The target is the BclA C-terminal domain-containing protein from Bacillus.

Target sequence: MSNHFNCPPAFPVDFPTPPPPAYGFIFTEAAQTLANGTNTITFPSSGPLNNTVNTTNGLLINVPGVYQIDYTVTFNIPFSIIPPDLVDFTGVLTSTTDSAQIPGSFSRVADSTVEAIPGTGGSGFTGRFADILTGSVLFQATTGTIIGVDVIWDKLDLDSAQVQFASLRAIQVV

Starting minibinder: MYIFRLKGDKLIKIDVPGYDLVDVVIFHRDNILIVEITLADKDGNIKTFDSYLDGDEVIQEEKQ

A model of the two together, with the target as the first chain:
């Protein structure tokens, strides 16, 4: 009968399609100088956005729901001869509408680094400590929630540091 | 010869005749601190070594 009966594919498809999930991806490839203490990462660039808005300081969520949220921050401390003595960096997701750090989103890079031996040769080279802060959570967002990324630098000396790349992504899962 | 000290007074020693140090990158891989050292000779040939601690032992691996 499949050959001679009215086949459903000839009907218009009136079935409700699920709404597409909300999503957003914002990033930076421009260097940002880090200060001692808390630094809010800025994102001048947008990838795909659906029912989300790049506010530069974070990702605004327009549709309430549960989102998978991921961030990555690549940072460095340049040096010429003497590497940094100690590094201590924390990454965290924030909800800027609630002024709250999101539980489960913390990442940390902390360690003593390398030191050059006095009297060794070594001129004319470049050096850097370079590492990544990253985390992922599920987060229940309400309309108007702004998700941001903070980097907390517990600076113990005169080193300088910068973010080189960062990204923030949210994908609605329910 | 170039000498770098890791914590615990462990030494990374690099001596490759005809090559000079041109770059050092320090980072973590799988929570292990890596010192990546790049050398170049006068003709621009490159050698890169990753050095790290495995317990009390300094491991040095050439990347090629």
């Amino acid at each position: 009968m499949s050959n001679h009966f009215n086949c459903p594919p000839a009907f218009p498809v009136d079935f409700p399609t699920p709404p597409p999930p909300a999503y957003g991806f914002i990033f930076t490839e421009a260097a940002q100088t880090l200060a001692n203490g808390t630094n809010t990462i800025t994102f001048p660039s947008s990838g795909p956005l659906n029912n989300t808005v790049n506010t530069t300081n974070g990702l605004l969520i327009n549709v309430p729901g549960v989102y998978q949220i991921d961030y990555t921050v690549t940072f460095n401390i340049p040096f010429s001869i003497i590497p940094p003595d100690l590094v201590d960096f924390t990454g965290v997701l924030t909800s800027t509408t609630d002024s709250a750090q999101i539980p489960g989103s913390f990442s940390r890079v902390a360690d003593s680094t390398v030191e050059a031996i006095p009297g060794t040769g070594g001129s004319g080279f470049t050096g850097r400590f370079a590492d990544i802060l990253t985390g992922s959570v599920l987060f229940q967002a309400t309309t108007g929630t702004i998700i941001g990324v903070d980097v907390i630098w517990d600076k113990l000396d005169l080193d300088s540091a910068q973010v080189q790349f960062a990204s923030l992504r949210a994908i609605q899962v329910v | 010869m170039y000498i770098f000290r890791l914590k615990g007074d462990k030494l990374i020693k690099i001596d490759v005749p005809g090559y000079d140090l041109v770059d050092v990158v320090i980072f973590h891989r799988d929570n292990i601190l890596i010192v990546e050292i790049t050398l170049a000779d006068k003709d621009g040939n490159i050698k890169t070594f990753d050095s790290y601690l495995d317990g009390d032992e300094v491991i040095q691996e050439e990347k090629q």

All structures and binding effects here are model predictions, and experiments might show something different.

## Variant 1

We begin with binder substitutions I3Y, V24H and H28F, which are predicted to destabilize the complex greatly. No reliable pose emerges. In the starting design, our incumbent, I3 touches target I117 and T120, V24 rests against target F79 and F125, and H28 hydrogen-bonds to target D111 and D131. Phenylalanine cannot make those side-chain bonds, and histidine may be too polar for the aromatic patch.

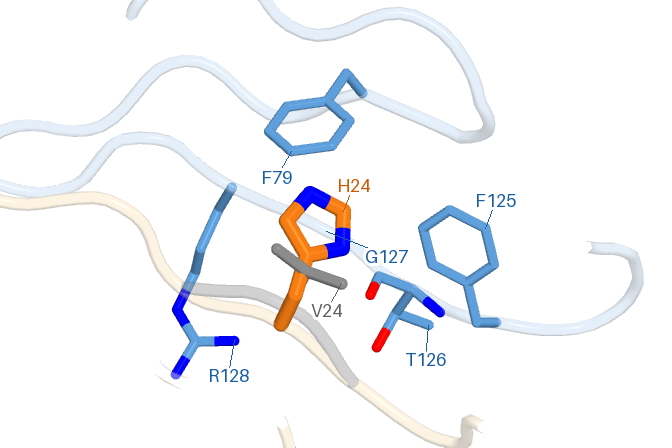
V24H overlaid on the starting pose near target F79 and F125, with the old side chain gray, the new one orange and target residues blue. In every panel, a dashed line is a polar contact in that particular model; the description keeps to bonds found in a majority of the models.

## Variant 2

M1P, I3T and D23E together give a predicted gain. P1 makes no lasting contact. T3 gives up target T120 but forms a backbone hydrogen bond with target I117, while E23 keeps the salt bridge to target R128 and drops the hydrogen bond to target T126. Binder F4 and L6 newly reach target A116 and V114, respectively, suggesting a better-seated first strand. All three substitutions carry forward.

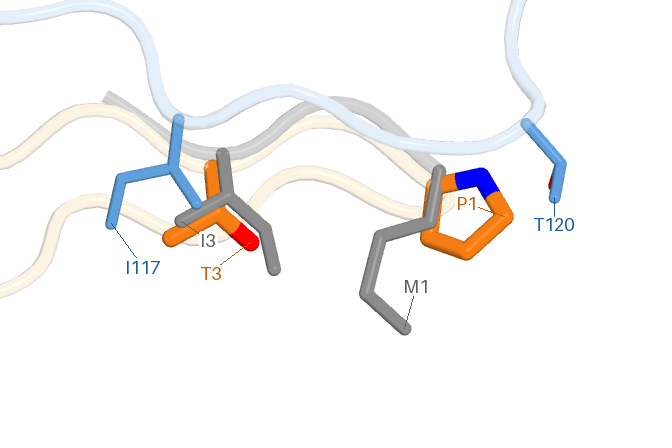
I3T and M1P with target I117 and T120.

## Variant 3

T3E, L11F and L33W rank far lower. E3 trades target I117 for a backbone bond to target G119, and F11 has no steady partner. W33 spreads from target T113 onto V109, S112, V114 and F129. Meanwhile, binder R5 loses its backbone bond to target E115, and binder L6 and H28 lose packing. The added bulk may displace the first strand.

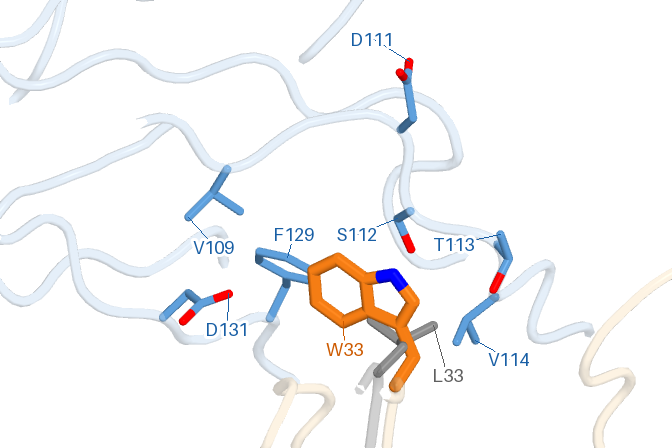
L33W among target V109, S112, T113, V114 and F129.

## Variant 4

L11I, L21V and F27L bring a large predicted loss, with no dependable pose. In the incumbent, L11 and F27 only graze the target, while L21 leans on target F125. Valine may be too short for that ring, though these modest contacts hardly explain so large an effect.

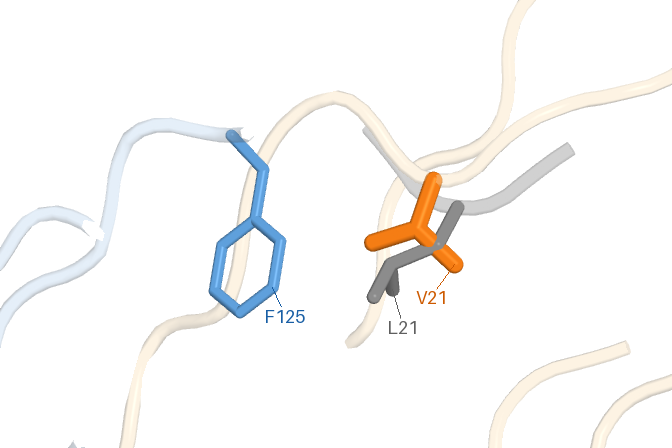
L21V beside target F125.

## Variant 5

K7S, E23V and V24A are computed to be strongly unfavorable, leaving the pose uncertain. The substitutions remove the charges that pair binder K7 with target D111 and binder E23 with target R128. Alanine also offers target F79 and F125 less hydrophobic surface than valine does. We cannot separate these costs.

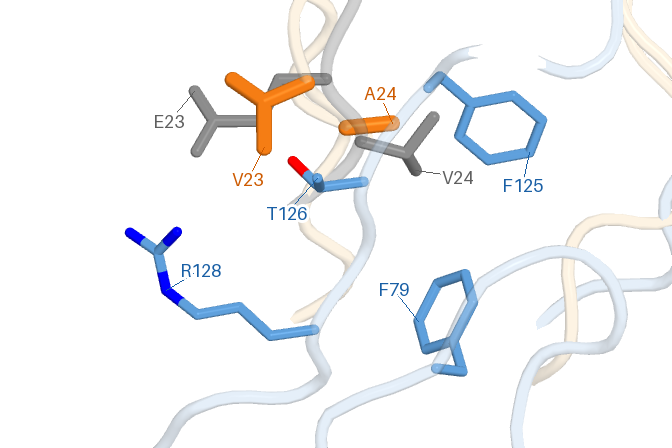
V24A and E23V overlaid on the incumbent's pose near target F79, F125 and R128.

## Variant 6

With E23D, F27D and L33E, the design ranks much lower and cannot be placed confidently. Aspartate at 23 already occurs in the starting design, so suspicion falls on the other substitutions. F27 skirts target D131 and L33 touches target T113, so new acids here could be repelled by target D111 and D131.

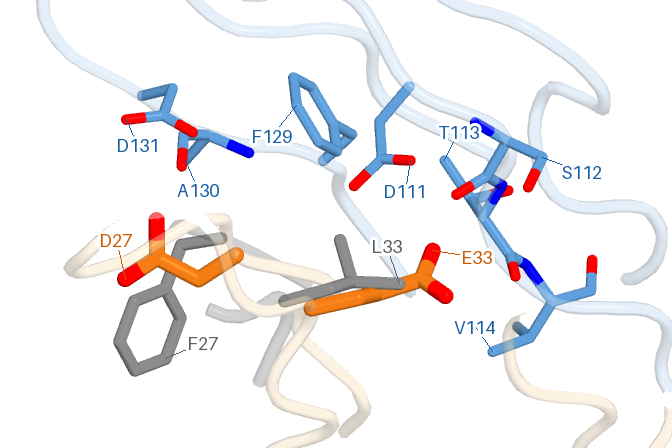
L33E and F27D overlaid on the incumbent's pose near target D111, T113 and D131.

## Variant 7

I46T alone is predicted to stabilize the complex. Neither side chain at this position in the binder's fifth strand holds a steady target contact, so the interface offers no explanation. The substitution joins the incumbent.

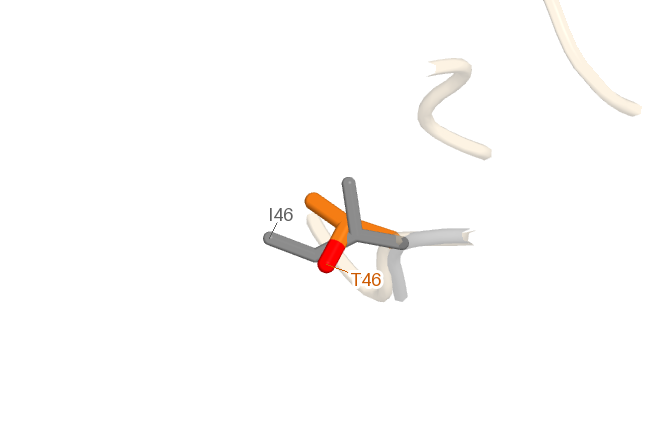
I46T, with no target residue close enough to draw.

## Variant 8

For V25E, I26V and H28K, the predicted loss is large and no trustworthy pose remains. The incumbent's V25 lies against target R128, I26 nestles against target F79, T113 and F129, and H28 bonds to target D111 and D131. The new charges look complementary, but lysine may miss histidine's geometry, and valine may underfill the site at 26.

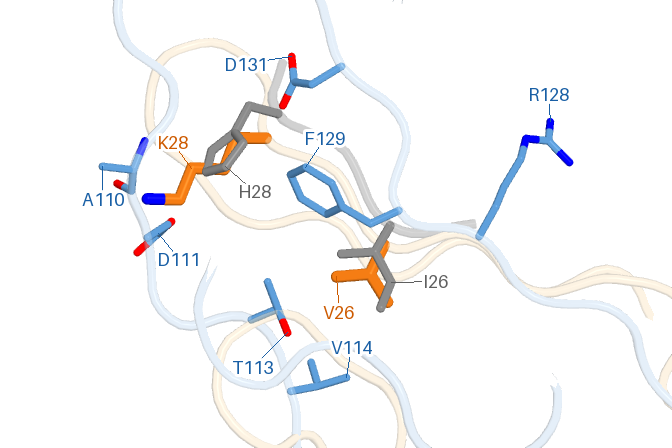
I26V and H28K overlaid on the incumbent's pose near target D111, F129 and D131.

## Variant 9

V22L, E23W and V35L are computed to be highly unfavorable, with no settled pose. In the incumbent, V22 makes a backbone bond to target T126, E23 pairs with target R128, and V35 brushes target V114. Every replacement is larger, so crowding could disturb the strand pairing.

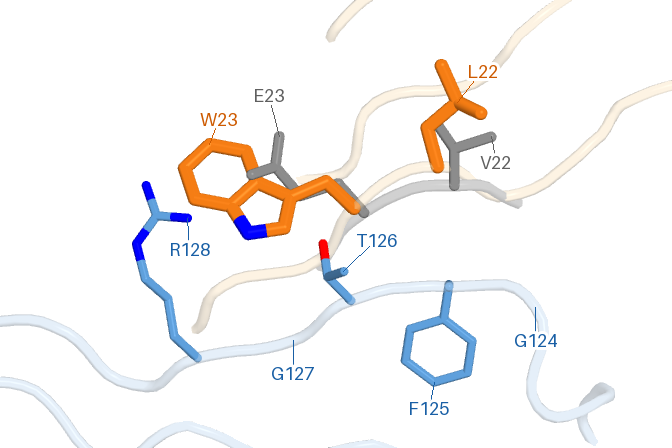
E23W and V22L overlaid on the incumbent's pose near target T126 and R128.

## Variant 10

P1E, R5E and E23S are predicted to destabilize the complex sharply. E1 finds no steady partner, and S23 loses the salt bridge to target R128. E5 keeps its backbone bond to target E115, but their salt bridge becomes an encounter between like charges. That repulsion plausibly contributes, and new contacts from binder I26 to target P83 and V114 do not compensate.

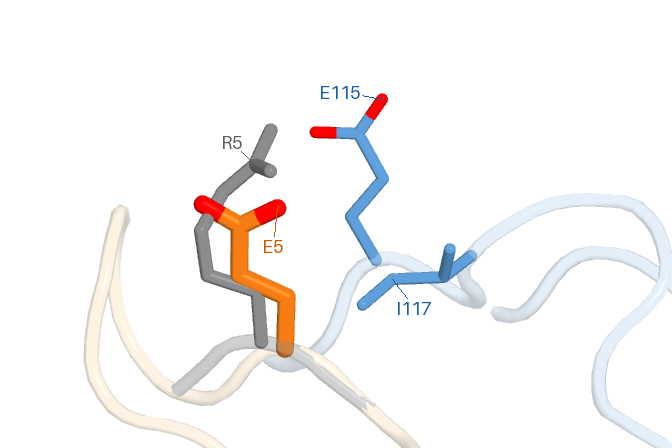
R5E beside target E115 and I117.

## Variant 11

E23D, now on its own, leaves the ranking essentially unchanged. The shorter acid exchanges the salt bridge with target R128 for a hydrogen bond to target T126. That bridge therefore seems dispensable, at least when another polar contact replaces it. The incumbent keeps E23.

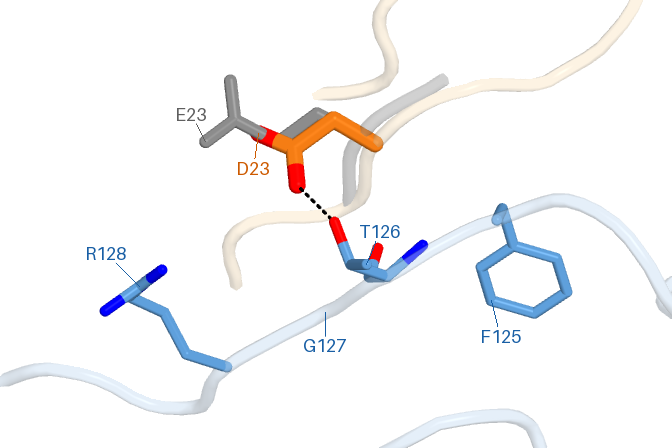
E23D near target T126 and R128.

## Variant 12

L11K, L21V and I26P give a steep predicted loss and an unresolved pose. In the incumbent, L11 touches target I117, L21 touches target F125, and I26 forms backbone bonds with target R128 and A130. Proline lacks the amide hydrogen this pairing needs, making it a likely contributor.

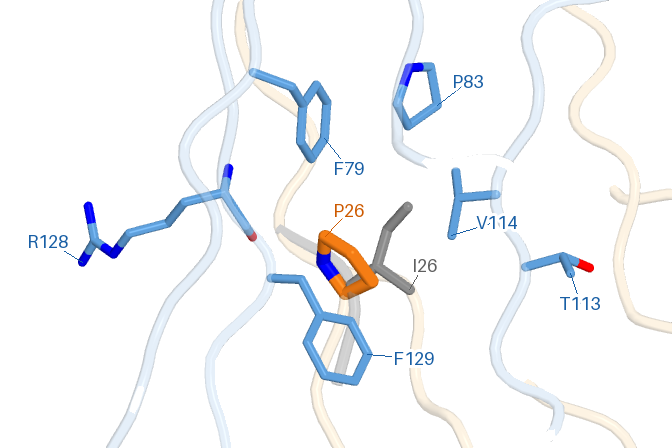
I26P near target F79, R128 and F129.

## Variant 13

F4Y, L11G and I26M rank well below the incumbent. Y4 retains target A116 but loses V114, and G11 has no side chain to offer target I117. M26 preserves its backbone bonds while shifting from target T113 toward P83 and V114. Binder K7 also loses its salt bridge to target D111, and binder L33 leaves target T113, suggesting that this side of the interface loosens.

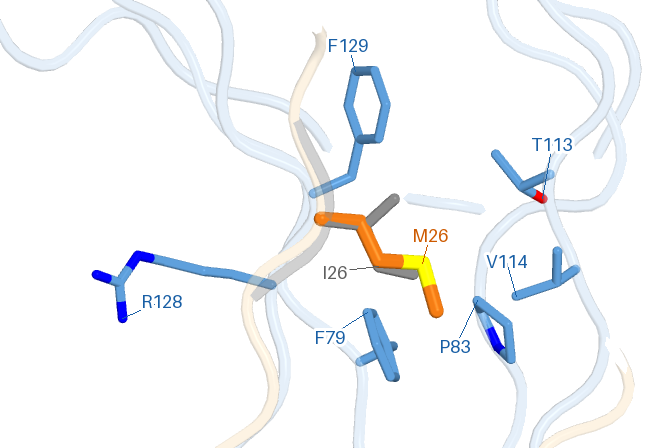
I26M among target F79, P83, V114 and F129.

## Variant 14

L21Y, V22T and Y52W produce a large predicted gain. Y21 still meets target F125, now ring against ring, T22 keeps the backbone bond to target T126, and W52 stays off the interface. The new contacts come from binder Y2, which settles against target G124 and hydrogen-bonds to the backbone of target G122 and G124. The substitutions may help position that tyrosine, though none can be credited individually. All three enter the incumbent.

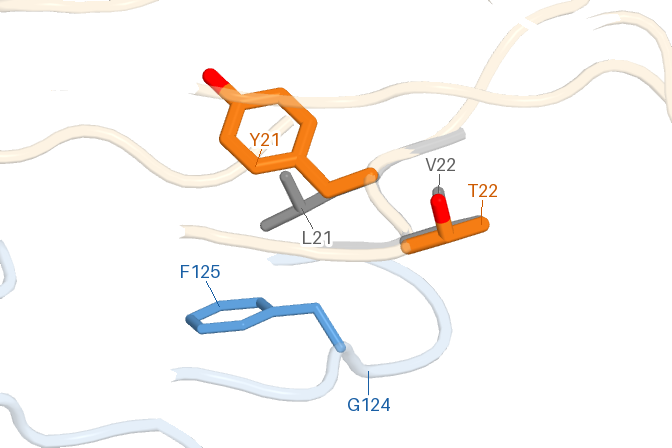
V22T and L21Y with target G124 and F125.

## Variant 15

R5A, L6F and L33F are predicted to destabilize the complex severely, and no convincing pose is found. Alanine removes R5's salt bridge with target E115. The phenylalanines replace leucines that fit against target V114 and T113, perhaps overfilling that region, as W33 may have done.

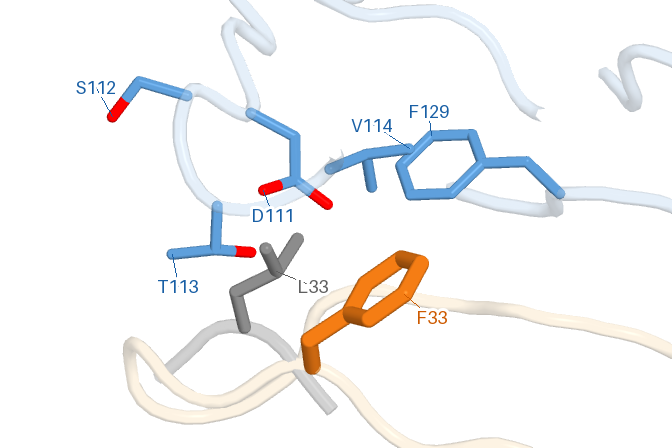
L33F near target T113, V114 and F129.

## Variant 16

F4I, T22I and E23D are computed to be very unfavorable. F4 spans target P83, V114, A116 and F125, whereas I4 reaches only V114. I22 keeps its backbone bond, but D23 loses the bridge to target R128. Binder Y2 also loses its hydrogen bond to target G122, and binder T3 its bond to target T120. Since E23D alone is neutral, the changes at 4 and 22 are likelier causes.

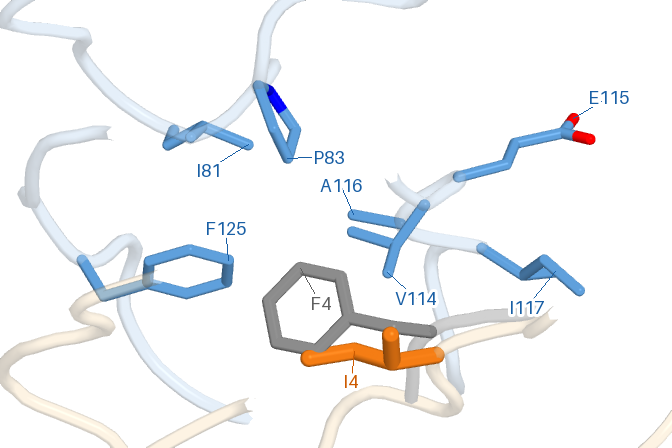
F4I among target P83, V114, A116 and F125.

## What the target wants

The best design is variant 14, which carries M1P, I3T, L21Y, V22T, D23E, I46T and Y52W. It ranks far above the start and has a confidently predicted interface.

Final sequence: PYTFRLKGDKLIKIDVPGYDYTEVVIFHRDNILIVEITLADKDGNTKTFDSWLDGDEVIQEEKQ

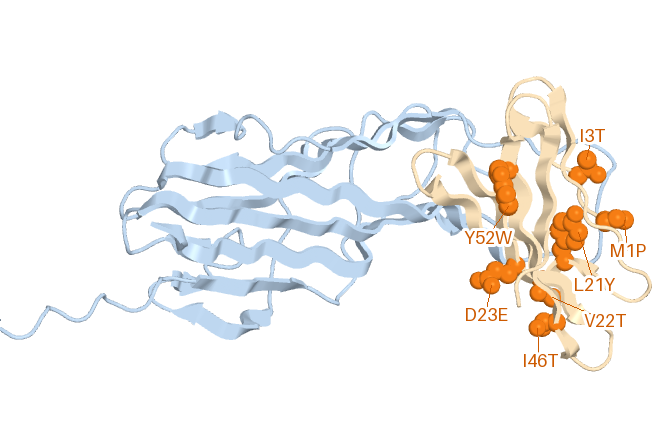
The final complex, with the target pale blue, the binder pale orange and side chains that differ from the start as orange spheres.

The predictions favor a binder that pairs its backbone with two stretches of the target. Binder T3 and R5 bond to target I117 and E115, while binder T22, V24 and I26 bond along target T126, R128 and A130.

They also favor well-fitted hydrophobic side chains: binder F4 across target P83, V114, A116 and F125, binder Y21 against target F125, and compact V24 and I26 against target F79. Leucines at binder positions 6, 11 and 33 cover target V114, I117 and T113, respectively.

Around this core, the preferred binder has tyrosine at 2 for the target's glycine-rich loop, positive side chains at 5 and 7 for target E115 and D111, and histidine at 28 for target D111 and D131. Either acid serves at 23.

The predictions argue against proline in the paired strand, acids facing target acids, aromatic bulk at 33 and smaller side chains at 24 or 26. These warnings come from combined substitutions, so each remains an inference.